# Editing a nanobody against a bacterial acyltransferase

The target is an acyltransferase from Eubacteriales, possibly just one domain of the enzyme. Its binding site combines a helical surface, carrying both charged and hydrophobic side chains, with neighbouring strands and loops.

Target sequence: MPMTEDYFRILKEIFGENLGENSIVNAPIQGACIDNVKIGKNVFINSNTLFMARGGITIEDDVQIAANCQLLSNNNDPYER

The binder is a 124-residue nanobody that meets the site with all three CDR loops and part of its framework.

Starting sequence: QVQLVESGGGLVQAGDSLTLSCAASGRTFSIRIMGWFRQHPGKEREFVASIRVSDGSTYYADSVKGRFTISRDDVKNMVYLQMNSLKPEDTAVYYCAALTLLRRGGLDSINMYWGQGTQVTVSS

The predicted pose of the binder on its target:
Amino acid sequence: MPMTEDYFRILKEIFGENLGENSIVNAPIQGACIDNVKIGKNVFINSNTLFMARGGITIEDDVQIAANCQLLSNNNDPYER
Amino acid sequence: QVQLVESGGGLVQAGDSLTLSCAASGRTFSIRIMGWFRQHPGKEREFVASIRVSDGSTYYADSVKGRFTISRDDVKNMVYLQMNSLKPEDTAVYYCAALTLLRRGGLDSINMYWGQGTQVTVSS
């Protein structure tokens, strides 16, 4: 939805200062600990991304992420459920 | 979740006016932005108009500025699109949309919900 200023304010409410310049994250967006996600400049993240960011997630400048991706930073240890 | 139901579409002649309505139900407290998109035959959806729930601020696509007006009724959870001076180029399926924000217990979600669309046809 290109309601750019209002949509950007919602993105800033979730990502805070961790959303780099000229970056877009399309809804829907879901996740846990999203304040641990750092998004660089000129990043495009398409719709339906899940951010499970307990362990931190960094997305470098100029990255493009296709729709329906899951970004997981939790430990793969089966005993840490 | 949020459900959206459009009404008001139809066949009209160039120069006519038409009002579209969209009723929201469900978790309406989570809605931050409501708006309208349209889809011309064979094309992608394009933005038409939006309204911010918190203060009523509006945005319009350049192609509809001065002709279309978006408004909202908080109590009824309704959004309206008043379309004046309609042109054949306005012919499209019009979709109501709602952008929601939920933040609870360390979980965050932004979701976009869509109505099923209502056809507007403007004949010359």

Numbering runs sequentially along each chain. All structures and binding outcomes here are computed, not measured. Each candidate edits the baseline, the best design so far, and is compared with it.

## Leu107 to Trp

What does a large aromatic ring do at this CDR3 position? Predicted binding is improved. Leucine touches only target Ala32, whereas tryptophan also spreads over target Gln30, Gly31, Leu50 and Met52. Covering this partly hydrophobic strand surface probably outweighs the loss of binder Leu101's contact with target Ile14. Trp107 enters the baseline.

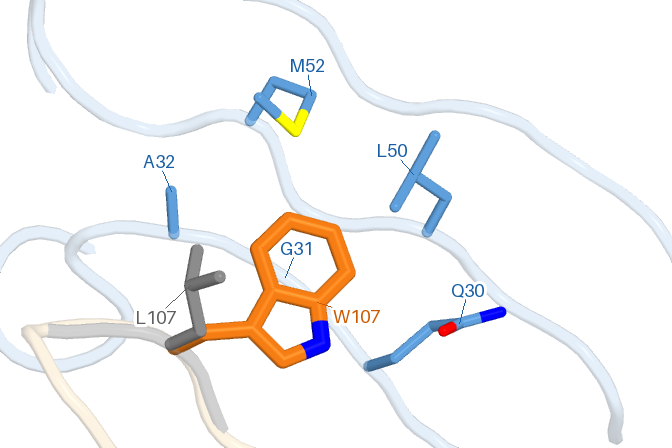
Leu107 to Trp beside target Gln30, Gly31, Ala32, Leu50 and Met52, with the old side chain gray, the new one orange and target residues blue. These views use one predicted model apiece and draw its polar contacts as dashes; the text follows the consensus of the predictions, so the two can differ.

## Asp108 to Gln

How does a longer, neutral side chain fare next door? It ranks worse. The backbone hydrogen bond to target Gly31 survives, and glutamine trades packing on target Ile14 for packing and a hydrogen bond at target Ile34. The Ile14 contact may be the more valuable. Asp108 stays.

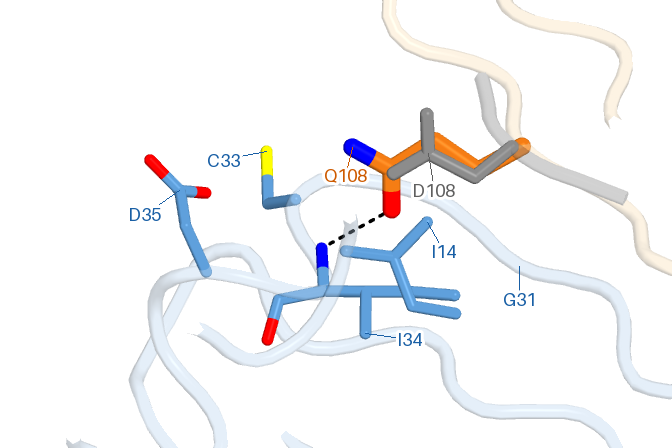
Asp108 to Gln, with target Ile14, Gly31 and Ile34.

## Ser109 to His

And if this small CDR3 serine becomes histidine? Predicted binding is greatly reduced. Histidine keeps serine's contact with target Gln30 and adds a hydrogen bond to it. Other CDR3 contacts rearrange, however, and binder Gly106 loses its backbone hydrogen bond to target Cys33. The ring may buy a local bond by displacing the loop, and Ser109 is retained.

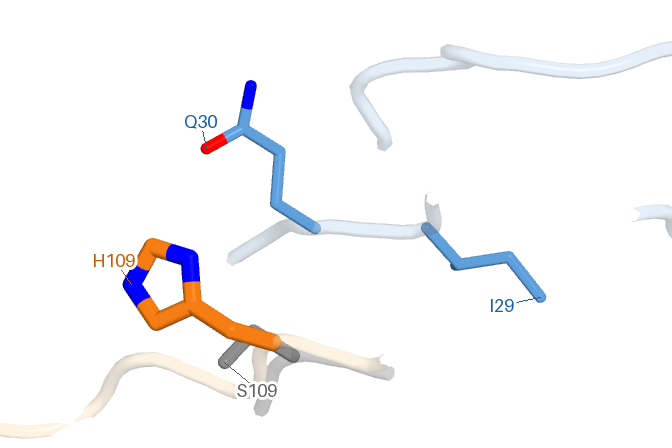
Ser109 to His, with target Ile29 and Gln30.

## Leu101 to Gly

What follows from removing this CDR3 side chain? The edit is expected to reduce affinity sharply. Leucine rests against Ile10 and Glu13 on the target helix, while the glycine candidate has no reliable modelled placement. Lost hydrophobic packing and a floppier loop are plausible causes. Leu101 stays.

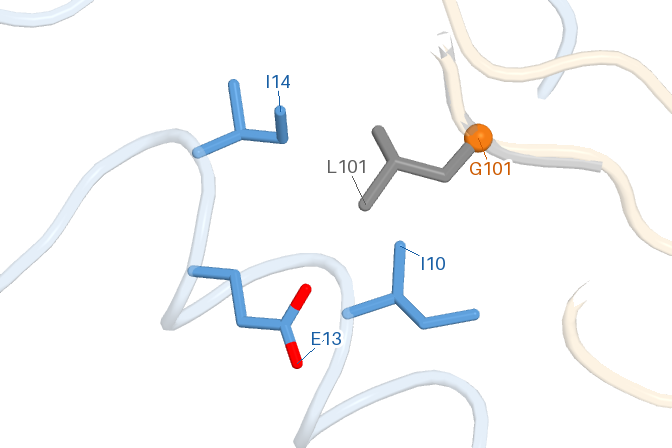
Leu101 to Gly, with target Ile10, Glu13 and Ile14.

## Ile33 to Arg and Arg103 to Lys

How do arginine in CDR1 and lysine in CDR3 fare together? The candidate ranks far worse, and its position on the target is uncertain. In the baseline, Ile33 sits against target Met3, Asp6 and Ile10, while Arg103 touches target Ile14 and hydrogen-bonds to the backbone of target Glu13. A long, charged residue may crowd position 33, but either edit could be responsible. Both are dropped.

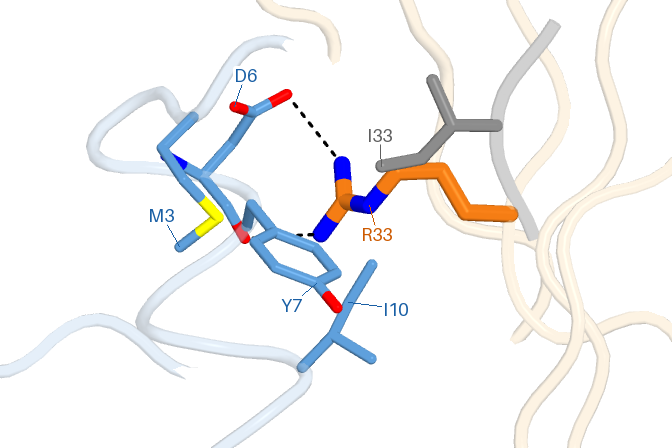
Ile33 to Arg, with target Met3, Asp6, Tyr7 and Ile10.

## Ile33 to Ala and Gly106 to Leu

What about trimming CDR1 while adding a side chain to CDR3? The pair is predicted to boost binding. Alanine keeps only the contact with target Asp6. Leucine preserves the backbone hydrogen bond to target Cys33 and adds packing against that residue. Elsewhere, binder Leu101 regains target Ile14, and binder Arg103 exchanges its backbone bond with target Glu13 for a salt bridge. This candidate cannot separate the two edits, and both join the baseline.

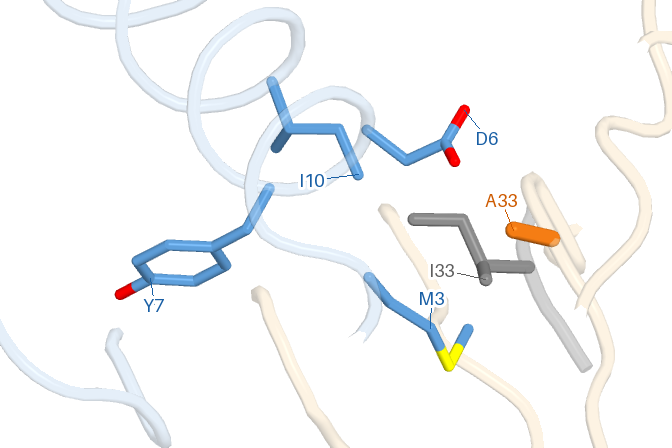
Ile33 to Ala, with target Met3, Asp6, Tyr7 and Ile10.

## Arg52 to Lys

Are the two basic residues interchangeable here in CDR2? Lysine is predicted to diminish binding greatly. Arginine lies against target Asp6 and Arg9, forming a salt bridge with the aspartate. Lysine still touches Asp6 but loses the bridge, while staying near the like charge of Arg9. The reach and shape of arginine's guanidinium group seem to matter, and Arg52 remains.

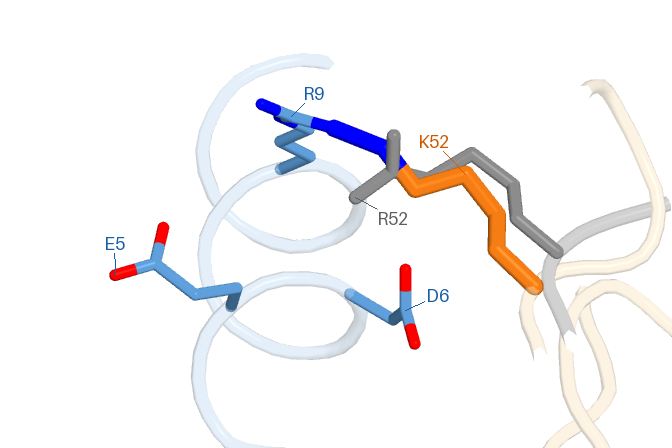
Arg52 to Lys, with target Glu5, Asp6 and Arg9.

## Trp107 to Leu and Asn111 to Thr

What happens when CDR3 takes leucine back at 107 and threonine at 111? Predicted binding is severely reduced, and no dependable complex emerges. The tryptophan that covers the target strands is gone, while Asn111 only grazes target Pro28 in the baseline. Either edit could contribute, and neither is kept.

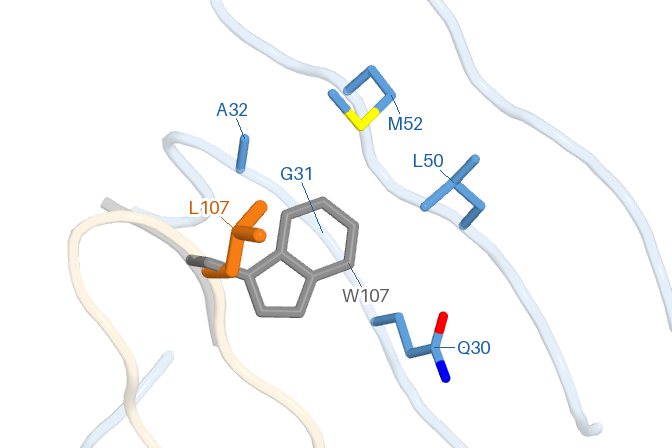
Trp107 to Leu, with target Gln30, Gly31, Ala32, Leu50 and Met52.

## Arg52 to Trp and Leu106 to Trp

How does the interface take a tryptophan in both CDR2 and CDR3? The candidate ranks far worse. Trp52 lies against target Asp6, Arg9 and Ile10 but cannot form a salt bridge. Trp106 keeps the backbone bond to target Cys33 yet loses the packing there. The missing bridge echoes the lysine result, although both edits may cost something. The baseline stands.

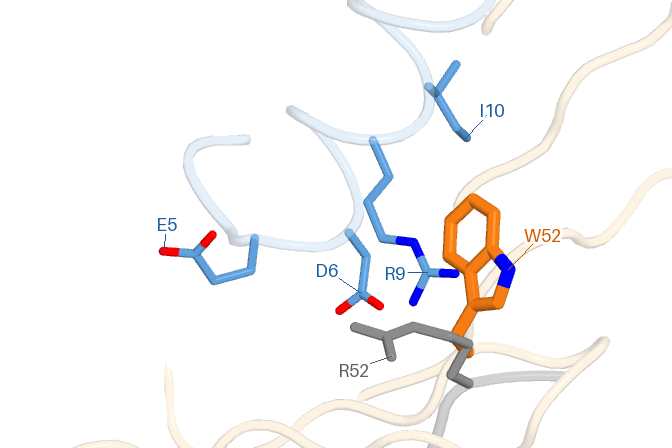
Arg52 to Trp, with target Asp6, Arg9 and Ile10.

## Trp107 to Leu

What does this reversal do alone? It is expected to reduce affinity. Leucine again reaches only target Ala32, leaving the broader strand surface uncovered, so Trp107 stays. The drop is smaller than with Thr111 alongside, which suggests that Asn111 matters despite its faint contact, perhaps by shaping the loop.

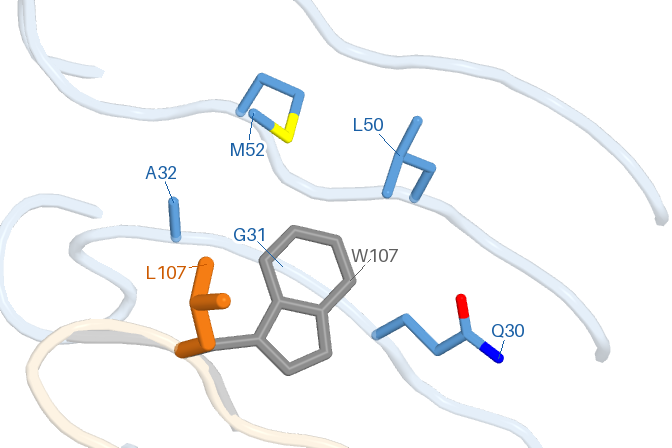
Trp107 to Leu, with target Ala32, Leu50 and Met52.

## Arg32 to Tyr and Asp108 to Tyr

What if charged residues in CDR1 and CDR3 both become tyrosine? Predicted binding is reduced. Tyr32 keeps target Ile10, gains target Asp6 and hydrogen-bonds to target Arg9, but gives up arginine's salt bridge with target Glu13. Tyr108 retains aspartate's contacts and adds target Ile34, while binder Leu101 loses target Ile14. The added contacts apparently fail to cover the losses, and both edits are set aside.

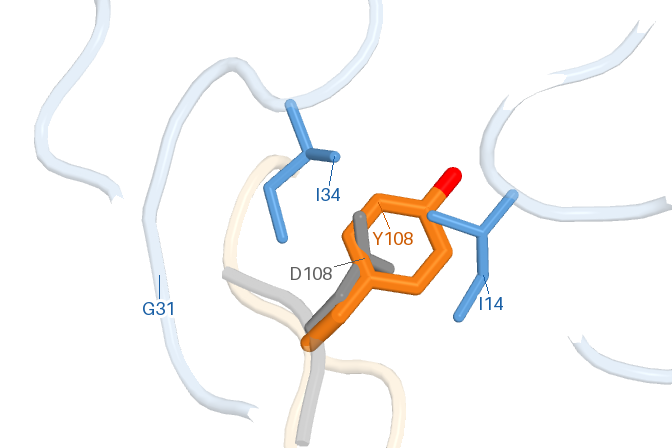
Asp108 to Tyr, with target Ile14, Gly31 and Ile34.

## Leu101 to Trp

How does extra bulk sit against the target helix? This candidate ranks worse. Tryptophan keeps leucine's contacts with target Ile10 and Ile14 and also touches target Glu13, but binder Arg32 and Arg103 both lose their salt bridges to that glutamate. The ring probably gets in their way. Leu101 is retained.

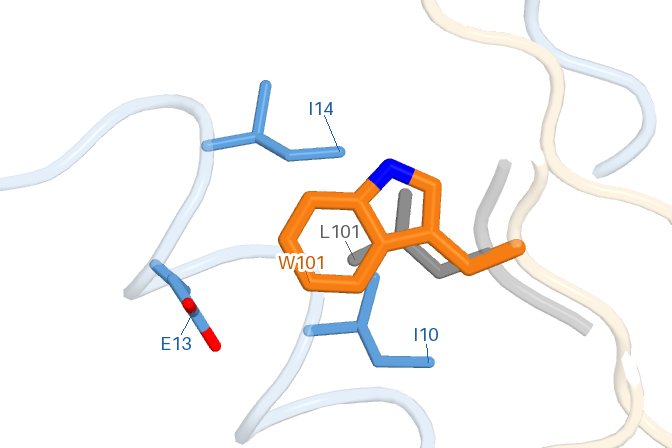
Leu101 to Trp, with target Ile10, Glu13 and Ile14.

## Leu106 to Gly and Trp107 to Leu

What comes of restoring both starting residues in CDR3? The pair is predicted to diminish binding sharply. Glycine keeps the backbone bond to target Cys33 without packing on it, Leu107 touches only target Ala32, and binder Asp108 loses target Ile14. Because the drop exceeds that from Leu107 alone, Leu106 appears to make its own contribution. The baseline is unchanged.

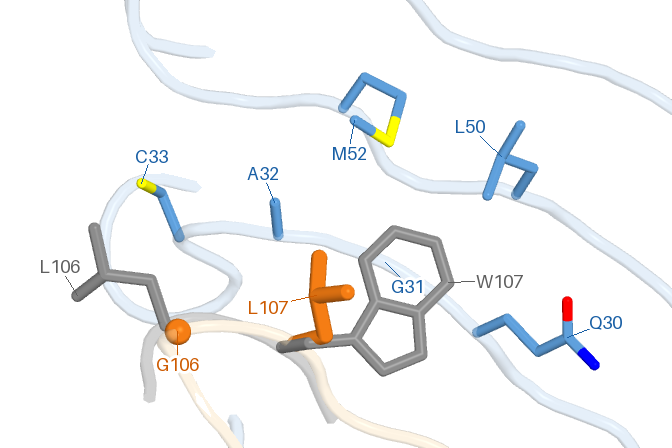
Leu106 to Gly and Trp107 to Leu, with target Ala32, Cys33, Leu50 and Met52.

## Ser50 to Met

What does a longer, hydrophobic side chain do at this CDR2 position? It ranks far worse, and the binder cannot be placed with confidence. Serine already touches target Met3, as does the binder's framework, so there may be no room for methionine. Ser50 stays.

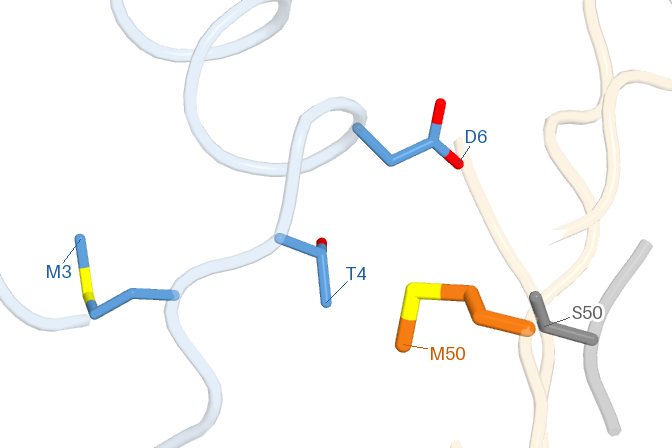
Ser50 to Met, with target Met3, Thr4 and Asp6.

## Leu99 to Ile

Does moving the branch point of this CDR3 side chain matter? Predicted binding is essentially unchanged. Both isomers lie against target Tyr7 and Ile10, and isoleucine swaps a contact with target Asp6 for one with target Met3. Either shape seems to serve, and the baseline keeps Leu99.

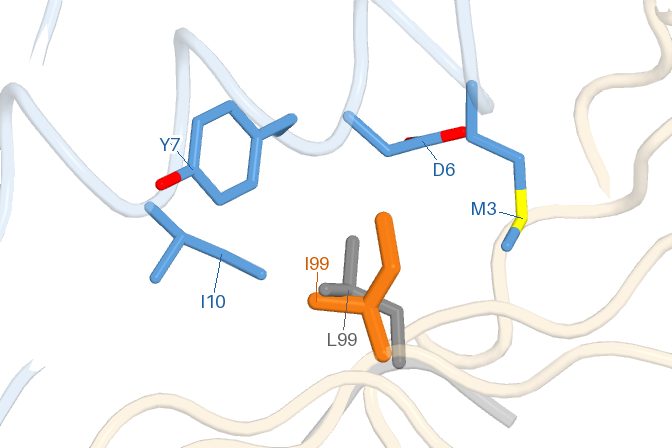
Leu99 to Ile, with target Met3, Asp6, Tyr7 and Ile10.

## Ile110 to Val

What is the effect of shortening this CDR3 residue by one carbon? The edit is expected to enhance affinity. Valine retains packing on target Ile10 and Ile29 and the backbone hydrogen bond to Ile29, but no longer reaches target Tyr7 or Ile14. The contacts do not explain the gain, though a less crowded fit is possible. Val110 is carried forward.

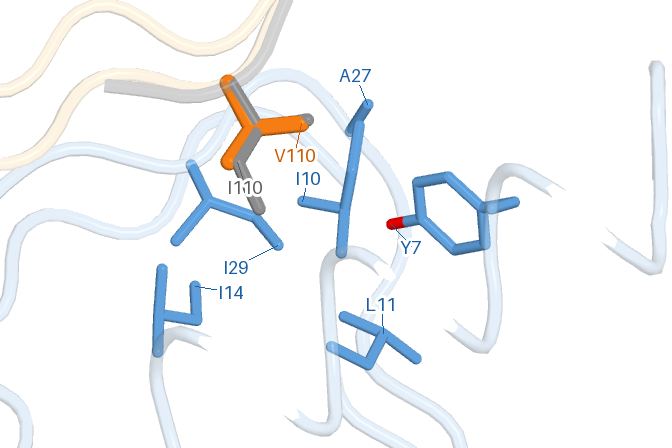
Ile110 to Val, with target Tyr7, Ile10, Ile14 and Ile29.

## Arg32 to Lys and Asp108 to Glu

How do charge-preserving swaps in CDR1 and CDR3 fare? Predicted binding is reduced. Lysine still touches target Ile10 but loses the salt bridge to target Glu13, while glutamate reproduces aspartate's contacts with target Ile14 and Gly31. The lost bridge is the visible suspect, though the longer acid may share the cost. Neither edit is adopted.

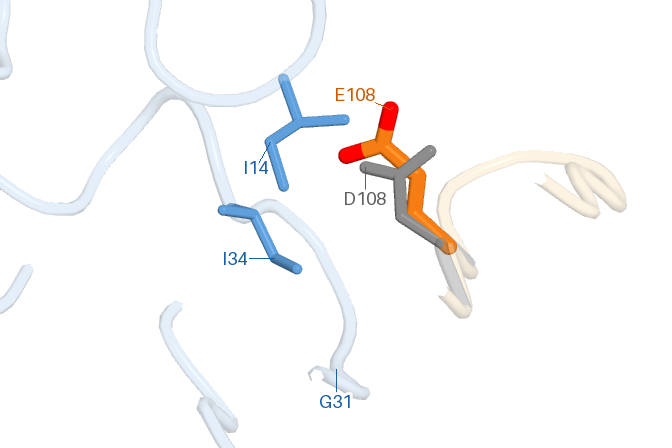
Asp108 to Glu, with target Ile14, Gly31 and Ile34.

## The final design

The best design carries Ile33 to Ala, Gly106 to Leu, Leu107 to Trp and Ile110 to Val. It ranks far better than the start, and its interface is modelled with confidence.

Final sequence: QVQLVESGGGLVQAGDSLTLSCAASGRTFSIRAMGWFRQHPGKEREFVASIRVSDGSTYYADSVKGRFTISRDDVKNMVYLQMNSLKPEDTAVYYCAALTLLRRGLWDSVNMYWGQGTQVTVSS

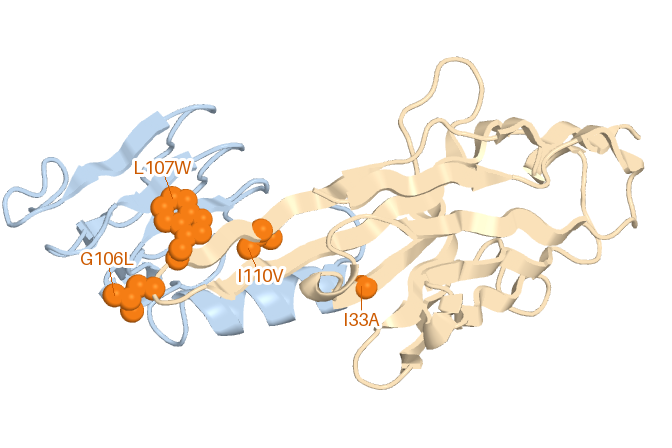
The final complex, with the target pale blue, the binder pale orange and side chains that differ from the start as orange spheres.

## What this target wants

Along the target strands, the predictions favor a CDR3 held by backbone hydrogen bonds from binder positions 106, 108 and 110 to target Cys33, Gly31 and Ile29. They prefer leucine at 106, a broad tryptophan at 107, a short aspartate at 108 and a compact valine at 110.

Against the helix, they favor medium-sized aliphatic residues, with leucine or isoleucine at binder position 99 and leucine at 101. Arginines flank this packing: binder Arg52 pairs with target Asp6, and binder Arg32 and Arg103 with target Glu13. The evidence is clearest for Arg52, since the other two change only in paired edits, as does Ala33.

The predictions argue against replacing those arginines, even with lysine, against enlarging binder Ser50 or Ser109, and against either stripping or bulking up Leu101. An added contact seems to be worth little here if it displaces a salt bridge or a backbone hydrogen bond.